# A nanobody against a HEAT repeat protein

The starting design is a nanobody that lays CDR2 and CDR3 across a largely helical, acid-rich face of its target, a HEAT repeat domain-containing protein from Novipirellula. All structures and outcomes here come from computation, not experiment.

Target: MDDARRFGELFTPELQQECALWTDREPITESEETSAFYFATGVLDELDLLQSDDNGNAVNSYIEALTKFGSYRLASERMHAAKLLADFGVNGSNTIEPLRTALDDEDHRVRVWAHFAIYKIDGGDQSQIESIRVYLNDADNEVRTEAATALGQIGPNAVCGIPELVDLIEDPHQDEFDVPIFMEALASIGADNSLARKALKRATQSDNEWIRNEASEILESMTDD

Starting nanobody, numbered sequentially: QVQLQESGGGLVQAGGSLRLSCAASGNISRIKLMGWYRQAPGKEREFVASIYREGYARYADSVKGRFTISRDNAKNTVYLQMNSLKPEDTAVYYCAVTKRYRRNFSYTDAYWGQGTQVTVSS

Backbone model:
């Protein structure tokens, strides 16, 4: 029997109640999978458990649950687990092997966030950034926007993605809903990069008025002292 | 933190209409995207509609032409007008907001409401 352990199965009503006492927050009572996932992420954030040794057993149990990617049926849950594992930084070195398994996930969005998590945990490995950059050219709009978001969260170290982001912003067939996503990522990566700044300046002259306005706002935020 | 309060759910006959509301309060500055997801029993939570503060909206194919999302930026409130309702629209509807430009709401950078039940009887 493959490990069918669900993320929500690790958070018993008793543990949920105990965690709520720590956060002064009521447990959520939704579907067992989705509610437990939201509860666990809310509890972790509120307790600042990622940095507390006083709650070591509870934190270790949450980290172990997050590494059980095969227990999560929804790609959104697997993506979220990868994002939380990225926040564990140096304390997450025991988490790299499960994340490597996620690099072959059927959902390309999960692959993107697994690469991101490995980057954050494993000392800023440039090869992970280059792996995420490949997904900027994915056929699926969802994958492209997730890749851009991940590169933007990495920030200036993701300069290798700037040309593809510029191409995405300037593609005349681009879904206009996605353009600000790519512009936001470009700004986060390229605040001191001339190619990125020139592309955003070109976007302020777009035929589309709201893209012009969003590019101007983004460019202003990059130049505020 | 942002708090979200949904309202407007309930029981309606097939072909009928409902209007959902979700008001955001707390630290509401710079909310860029507001929207709705839904989850039927035994199914994944799925995207319904979202709207940027500038009014540009996106819809799931299953609801295009029947549902309309709108937003009152002064009240930080998002609405979902649901017309021509079908039994397959039965679900818990969740409001979400984020301060980022996104196609879909992320658990880590989005705020979620508690959900409101919509039941469409045949």
């Amino acid at each position: 029997m493959d490990d069918a352990r669900r993320f929500g199965e690790l958070f018993t009503p008793e543990l949920q109640q105990e965690c709520a006492l720590w956060t002064d927050r009521e447990p959520i009572t939704e579907s067992e999978e989705t509610s437990a996932f939201y509860f666990a992420t809310g509890v972790l954030d509120e307790l600042d458990l990622l940095q507390s040794d006083d709650n070591g057993n509870a934190v270790n149990s949450y980290i172990e649950a997050l590494t059980k990617f095969g227990s999560y049926r929804l790609a959104s849950e697997r993506m979220h687990a990868a994002k939380l594992l990225a926040d564990f930084g140096v304390n997450g070195s025991n988490t790299i092997e499960p994340l490597r398994t996620a690099l072959d996930d059927e959902d390309h969005r999960v692959r993107v966030w697994a690469h991101f998590a490995i980057y954050k945990i494993d000392g800023g490995d440039q090869s992970q950034i280059e792996s995420i950059r490949v997904y900027l050219n994915d056929a699926d709009n969802e994958v492209r926007t997730e890749a851009a978001t991940a590169l933007g969260q990495i920030g200036p170290n993701a300069v290798c993605g700037i040309p593809e982001l510029v191409d995405l912003i300037e593609d005349p067939h681009q879904d206009e809903f996605d353009v600000p996503i790519f512009m936001e990522a470009l700004a986060s990566i390229g605040a001191d990069n001339s190619l990125a700044r020139k592309a955003l300046k070109r976007a302020t002259q777009s035929d589309n008025e709201w893209i012009r306005n969003e590019a101007s706002e983004i460019l202003e935020s990059m130049t505020d002292d | 933190q942002v708090q979200l309060q949904e309202s407007g759910g309930g029981l309606v006959q097939a072909g009928g209409s409902l209007r959902l509301s979700c008001a955001a309060s707390g630290n509401i500055s710079r909310i860029k995207l507001m929207g709705w997801y839904r989850q039927a029993p035994g199914k994944e939570r799925e995207f319904v509609a979202s709207i940027y503060r500038e009014g540009y909206a996106r819809y799931a194919d299953s609801v295009k032409g029947r549902f309309t999302i709108s937003r009152d930026n002064a009240k930080n409130t998002v609405y979902l007008q649901m017309n021509s309702l079908k039994p397959e629209d039965t679900a818990v509807y969740y409001c979400a907001v984020t301060k980022r430009y996104r196609r879909n709401f992320s658990y880590t950078d989005a705020y979620w409401g508690q959900g409101t039940q919509v039941t469409v009887s045949s």

Binder Y52, Y56 and R58 gather around target F177. Binder Y101 lies against target P180 and I181, while binder R103 pairs with target E142, D175 and D178. Edits always refer to the binder.

## CDR2 and the far end of CDR3

Problem 1. Is E54L + S106H favourable for binding?

Solution. Yes, it is predicted to be favourable and becomes the running best. L54 replaces a negative charge beside target E214 and rests on target W210 and N213, plausibly relieving repulsion. H106 meets target M79, whereas serine only grazed target K83. Either edit could be responsible.

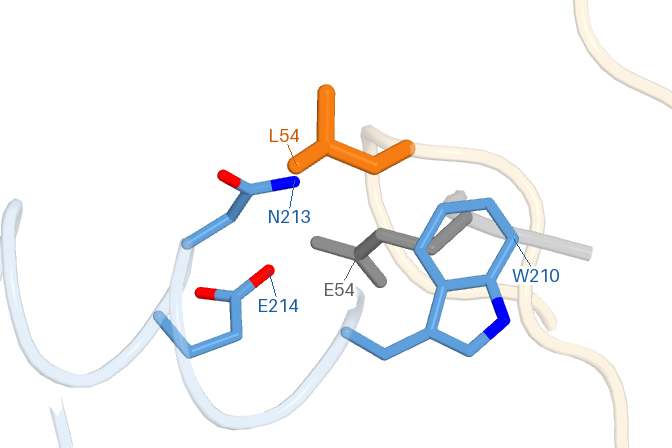
E54L beside target W210, N213 and E214, with the old side chain gray, the new one orange and target residues blue. Each close-up shows one of several predicted models, with close polar atoms joined by dashes; the text goes by what most predictions agree on, which may be fewer bonds.

Problem 2. Does Y56L + Y107P make a worse binder than the running best?

Solution. No, predicted binding improves, and both edits carry forward. L56 loses tyrosine's hydrogen bond to target E176 but still touches E176, F177 and W210. P107 keeps target H80 while giving up Y38 and E77. These losses do not explain the gain.

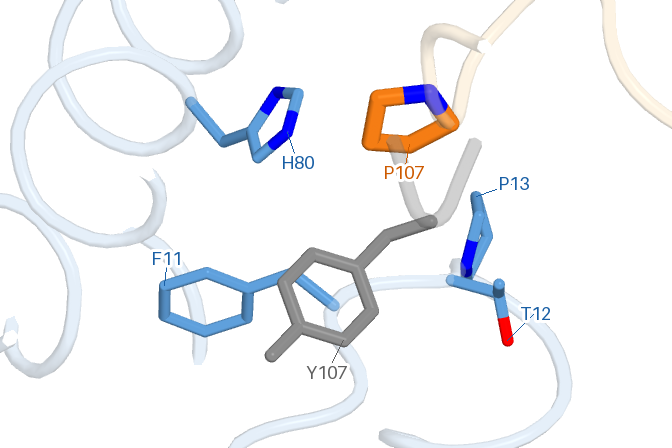
Y107P near target F11, T12, P13 and H80, with the old binder laid onto the new pose.

Problem 3. Would L54E + L56Y likely compromise the binder's hold?

Solution. Yes, the modelled hold weakens greatly, so the running best stands. Y56 touches the same residues as leucine, while E54 again sits near target E214. Repulsion is a plausible cause, though the edits are not separated.

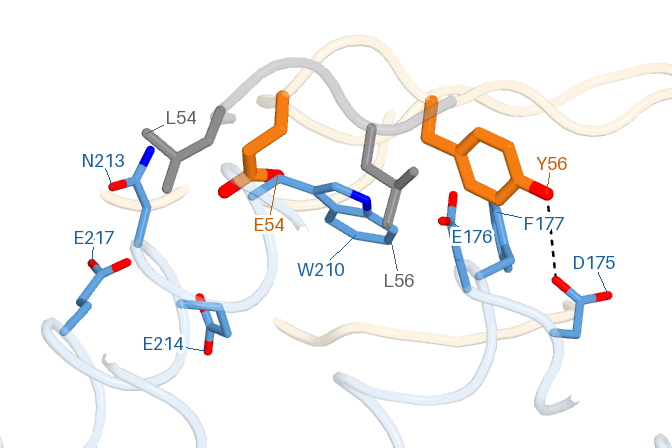
L54E + L56Y amid target E176, F177, W210 and E214.

Problem 4. Is L56T + R58E a favourable change?

Solution. No, it is predicted to be highly unfavourable. T56 merely brushes target W210 and E58 finds no lasting partner, so both positions let go of target F177. Binder Y52 also loses its hydrogen bond to that residue's backbone. Uncovering this aromatic patch probably costs binding.

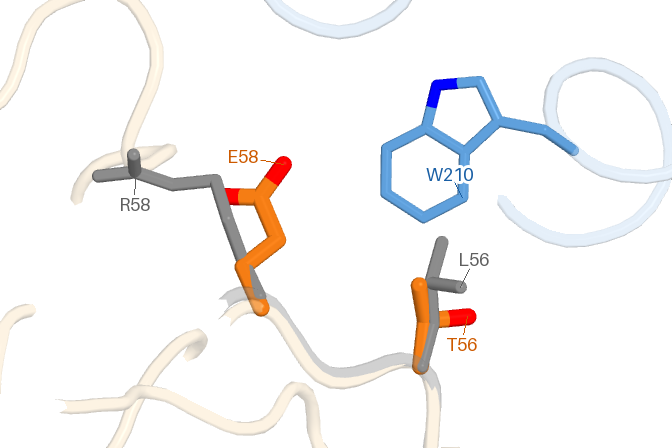
L56T + R58E near target W210, with the old binder laid onto the new pose.

## The centre of CDR3 and its CDR2 neighbours

Problem 5. Is the binder worse after S50R + R103H?

Solution. Yes, it is expected to bind far worse. S50 only skimmed target F177, whereas R103 formed salt bridges that a shorter, mostly neutral histidine would struggle to keep. The variant cannot be placed reliably, so that explanation is tentative.

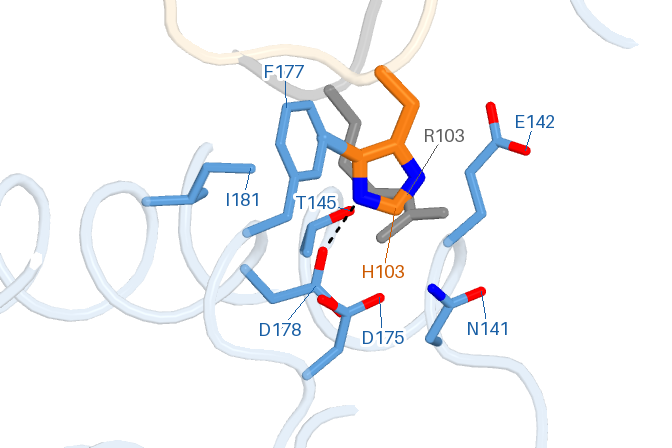
R103H beside target E142, T145, D175 and D178.

Problem 6. Would Y101N likely loosen the hold on the target?

Solution. Yes, the computed hold weakens. Asparagine preserves the hydrogen bonds to target E184 and E214 and adds one to the backbone of P180, but loses tyrosine's packing against target E214 and I218. The large ring seems to supply something hydrogen bonds cannot replace.

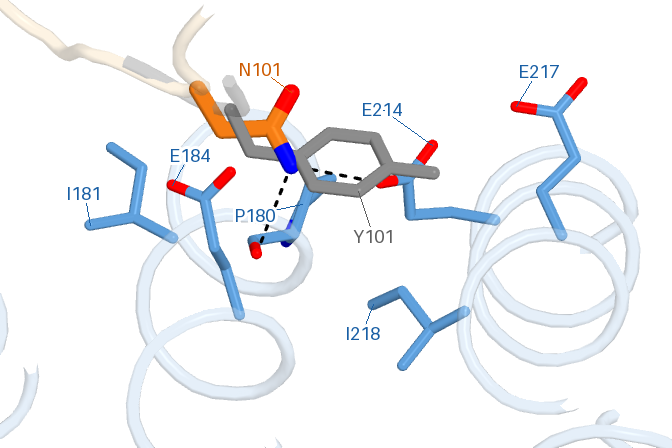
Y101N among target P180, I181, E184, E214 and I218.

Problem 7. Does Y52I + L54V favour binding?

Solution. No, the prediction is strongly unfavourable, with no dependable pose. Y52 lay against target F177 and P180 and hydrogen-bonded to the F177 backbone; L54 touched target N213 and E214. Shorter, beta-branched side chains may fail to reach these partners.

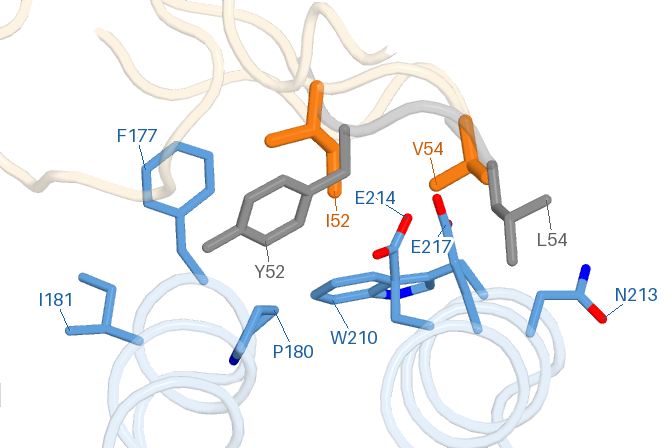
Y52I + L54V near target F177, P180, N213 and E214.

Problem 8. Does R53F bind worse than the running best?

Solution. Yes, predicted binding is worse. Arginine formed a salt bridge with target E217, and phenylalanine finds no stable contact. New framework contacts with target R73 and Y38 apparently cannot make up for the lost charge pair.

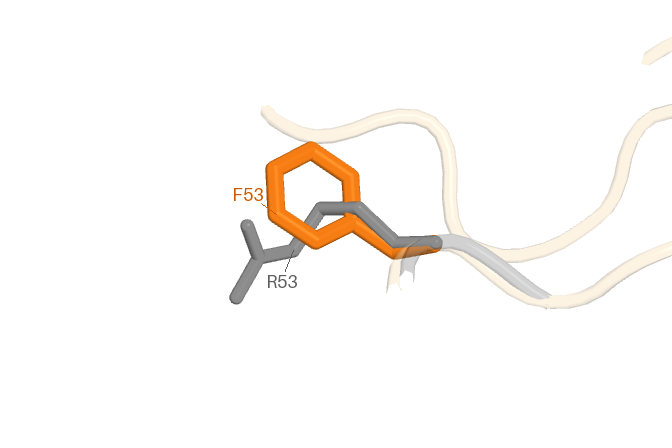
R53F, with the old binder laid onto the new pose and no target residue near enough to draw.

Problem 9. Would L56F + R103K likely compromise the hold?

Solution. Yes, severely in the model, which settles on no trustworthy pose. Phenylalanine may fit less well than leucine against target F177 and W210, or lysine may span the acidic cluster less well than arginine's broad guanidinium group. This round cannot distinguish the two.

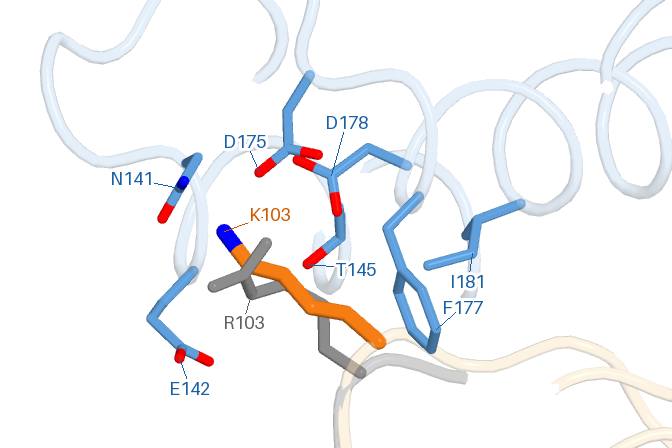
R103K near target E142, D175 and D178, with the variant laid onto the earlier pose.

Problem 10. Is G55R + R58W favourable for binding?

Solution. No, it is computed to be very unfavourable. G55 lay just within reach of target W210, and R58 rested on target F177. Added bulk could crowd this patch, or losing glycine could strain the loop, but no reliable structure shows which.

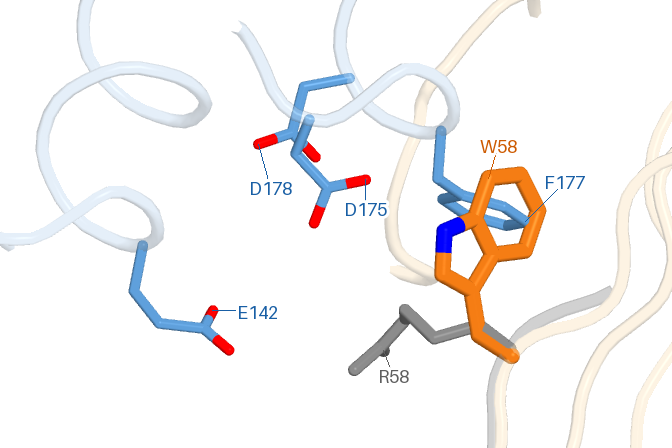
R58W near target E142, D175, F177 and D178, with the variant laid onto the earlier pose.

## Around target F177 and I181

Problem 11. Is the binder worse after R58H?

Solution. No, predicted binding is about the same, and the running best keeps R58. Histidine also leans on target F177, suggesting that contact matters more here than charge. Binder R103 loses its salt bridge to target E142 without evident net cost.

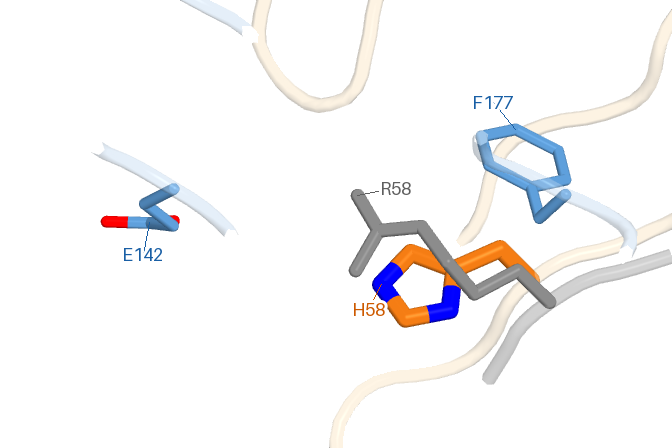
R58H beside target E142 and F177.

Problem 12. Would R58M + Y101H likely weaken the hold?

Solution. Yes, a large loss is predicted. M58 still touches target F177. H101 keeps its hydrogen bonds but, like asparagine, no longer packs against target E214 and I218. That again suggests a need for tyrosine's reach, although methionine may share the blame.

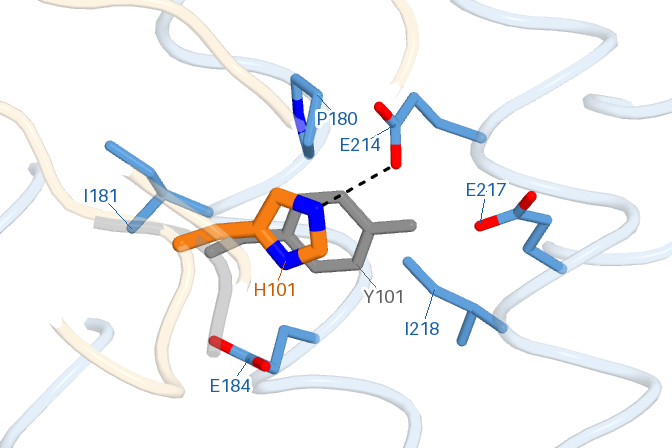
Y101H among target P180, I181, E184, E214 and I218.

Problem 13. Is Y52F + L54R a favourable change?

Solution. It is predicted to be neutral and is not kept. F52 lacks the hydroxyl for bonding to the backbone of target F177, but still touches that residue. R54 adds salt bridges to target E214 and E217. Gain and loss may cancel.

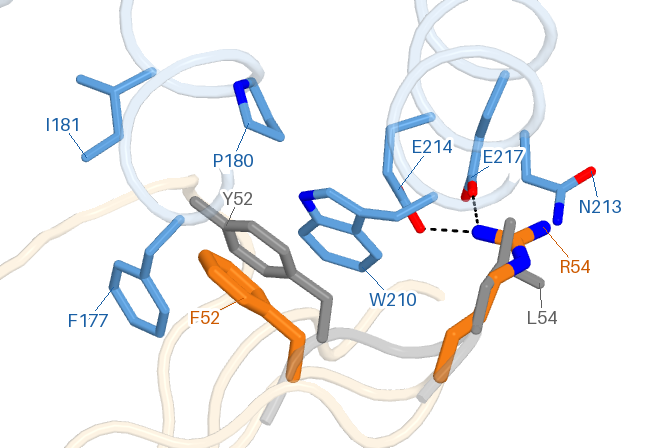
Y52F + L54R near target F177, W210, E214 and E217.

Problem 14. Does R102L make a worse binder than the running best?

Solution. No, it is expected to bind better and becomes the running best. Both side chains only graze target T149, F177 and I181, so local contacts explain little. The benefit may come from a shifted pose, in which binder R100 reaches target Q153 and binder D109 pairs with target K83.

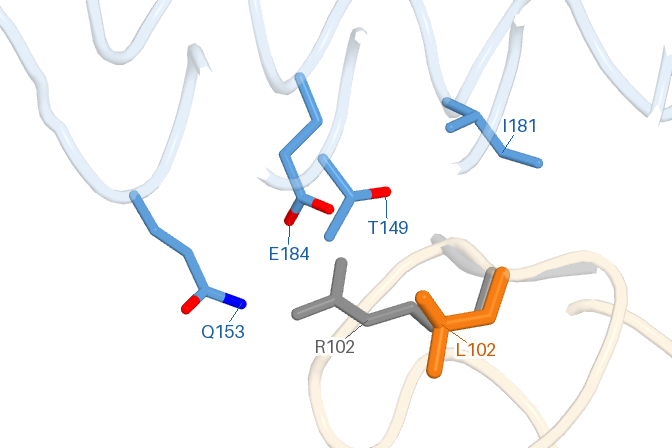
R102L near target T149, Q153, I181 and E184.

Problem 15. Would R103E likely compromise the hold?

Solution. Yes, the predicted hold is far weaker, and R103 stays. Salt bridges to target D175 and D178 give way to a negative charge near target E142 and D178, probably turning attraction into repulsion. Binder H106 also loses its hydrogen bond to target K83.

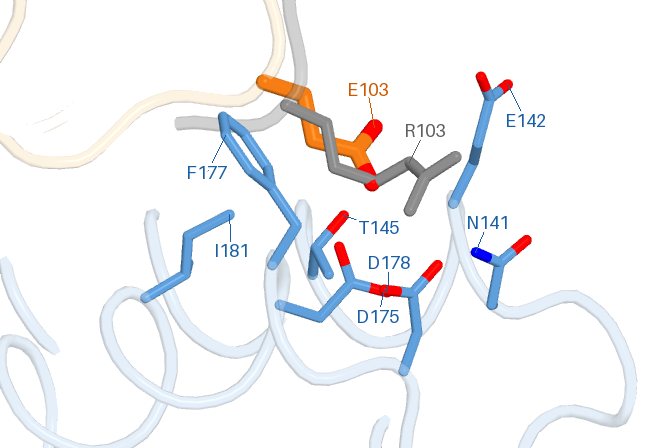
R103E beside target E142, T145, D175 and D178.

## The whole interface

The best design overall comes from round 14 and carries E54L + Y56L + R102L + S106H + Y107P. It is predicted to bind far better than the start, with a confidently modelled interface.

Final nanobody: QVQLQESGGGLVQAGGSLRLSCAASGNISRIKLMGWYRQAPGKEREFVASIYRLGLARYADSVKGRFTISRDNAKNTVYLQMNSLKPEDTAVYYCAVTKRYLRNFHPTDAYWGQGTQVTVSS

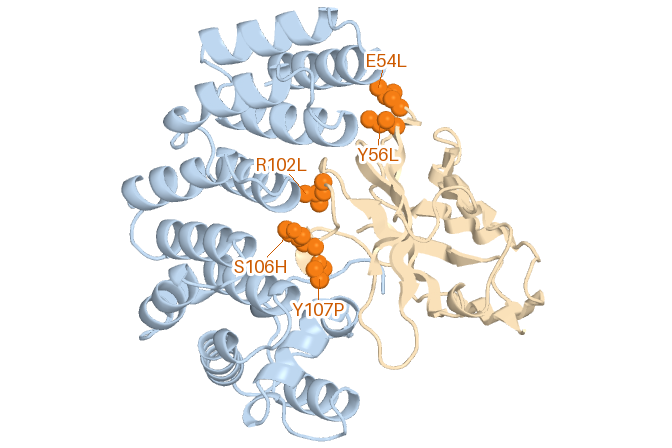
The final complex, with the target pale blue, the binder pale orange and the changed side chains as orange spheres.

The predictions favour a binder that meets the target's acids with arginine at positions 53 and 103, and reaches target I218 with tyrosine at 101. Single edits support each choice, as they do leucine over arginine at 102.

Around target F177 and W210, they favour an aromatic ring at binder position 52, leucine at 56, and arginine or histidine at 58. Position 54 suits leucine, or arginine alongside F52. Apart from position 58, these preferences rest on paired edits, as do H106 and P107.

The designs to avoid, by these predictions, place negative charge beside the target's acids, shrink binder Y101 or withdraw side chains from target F177.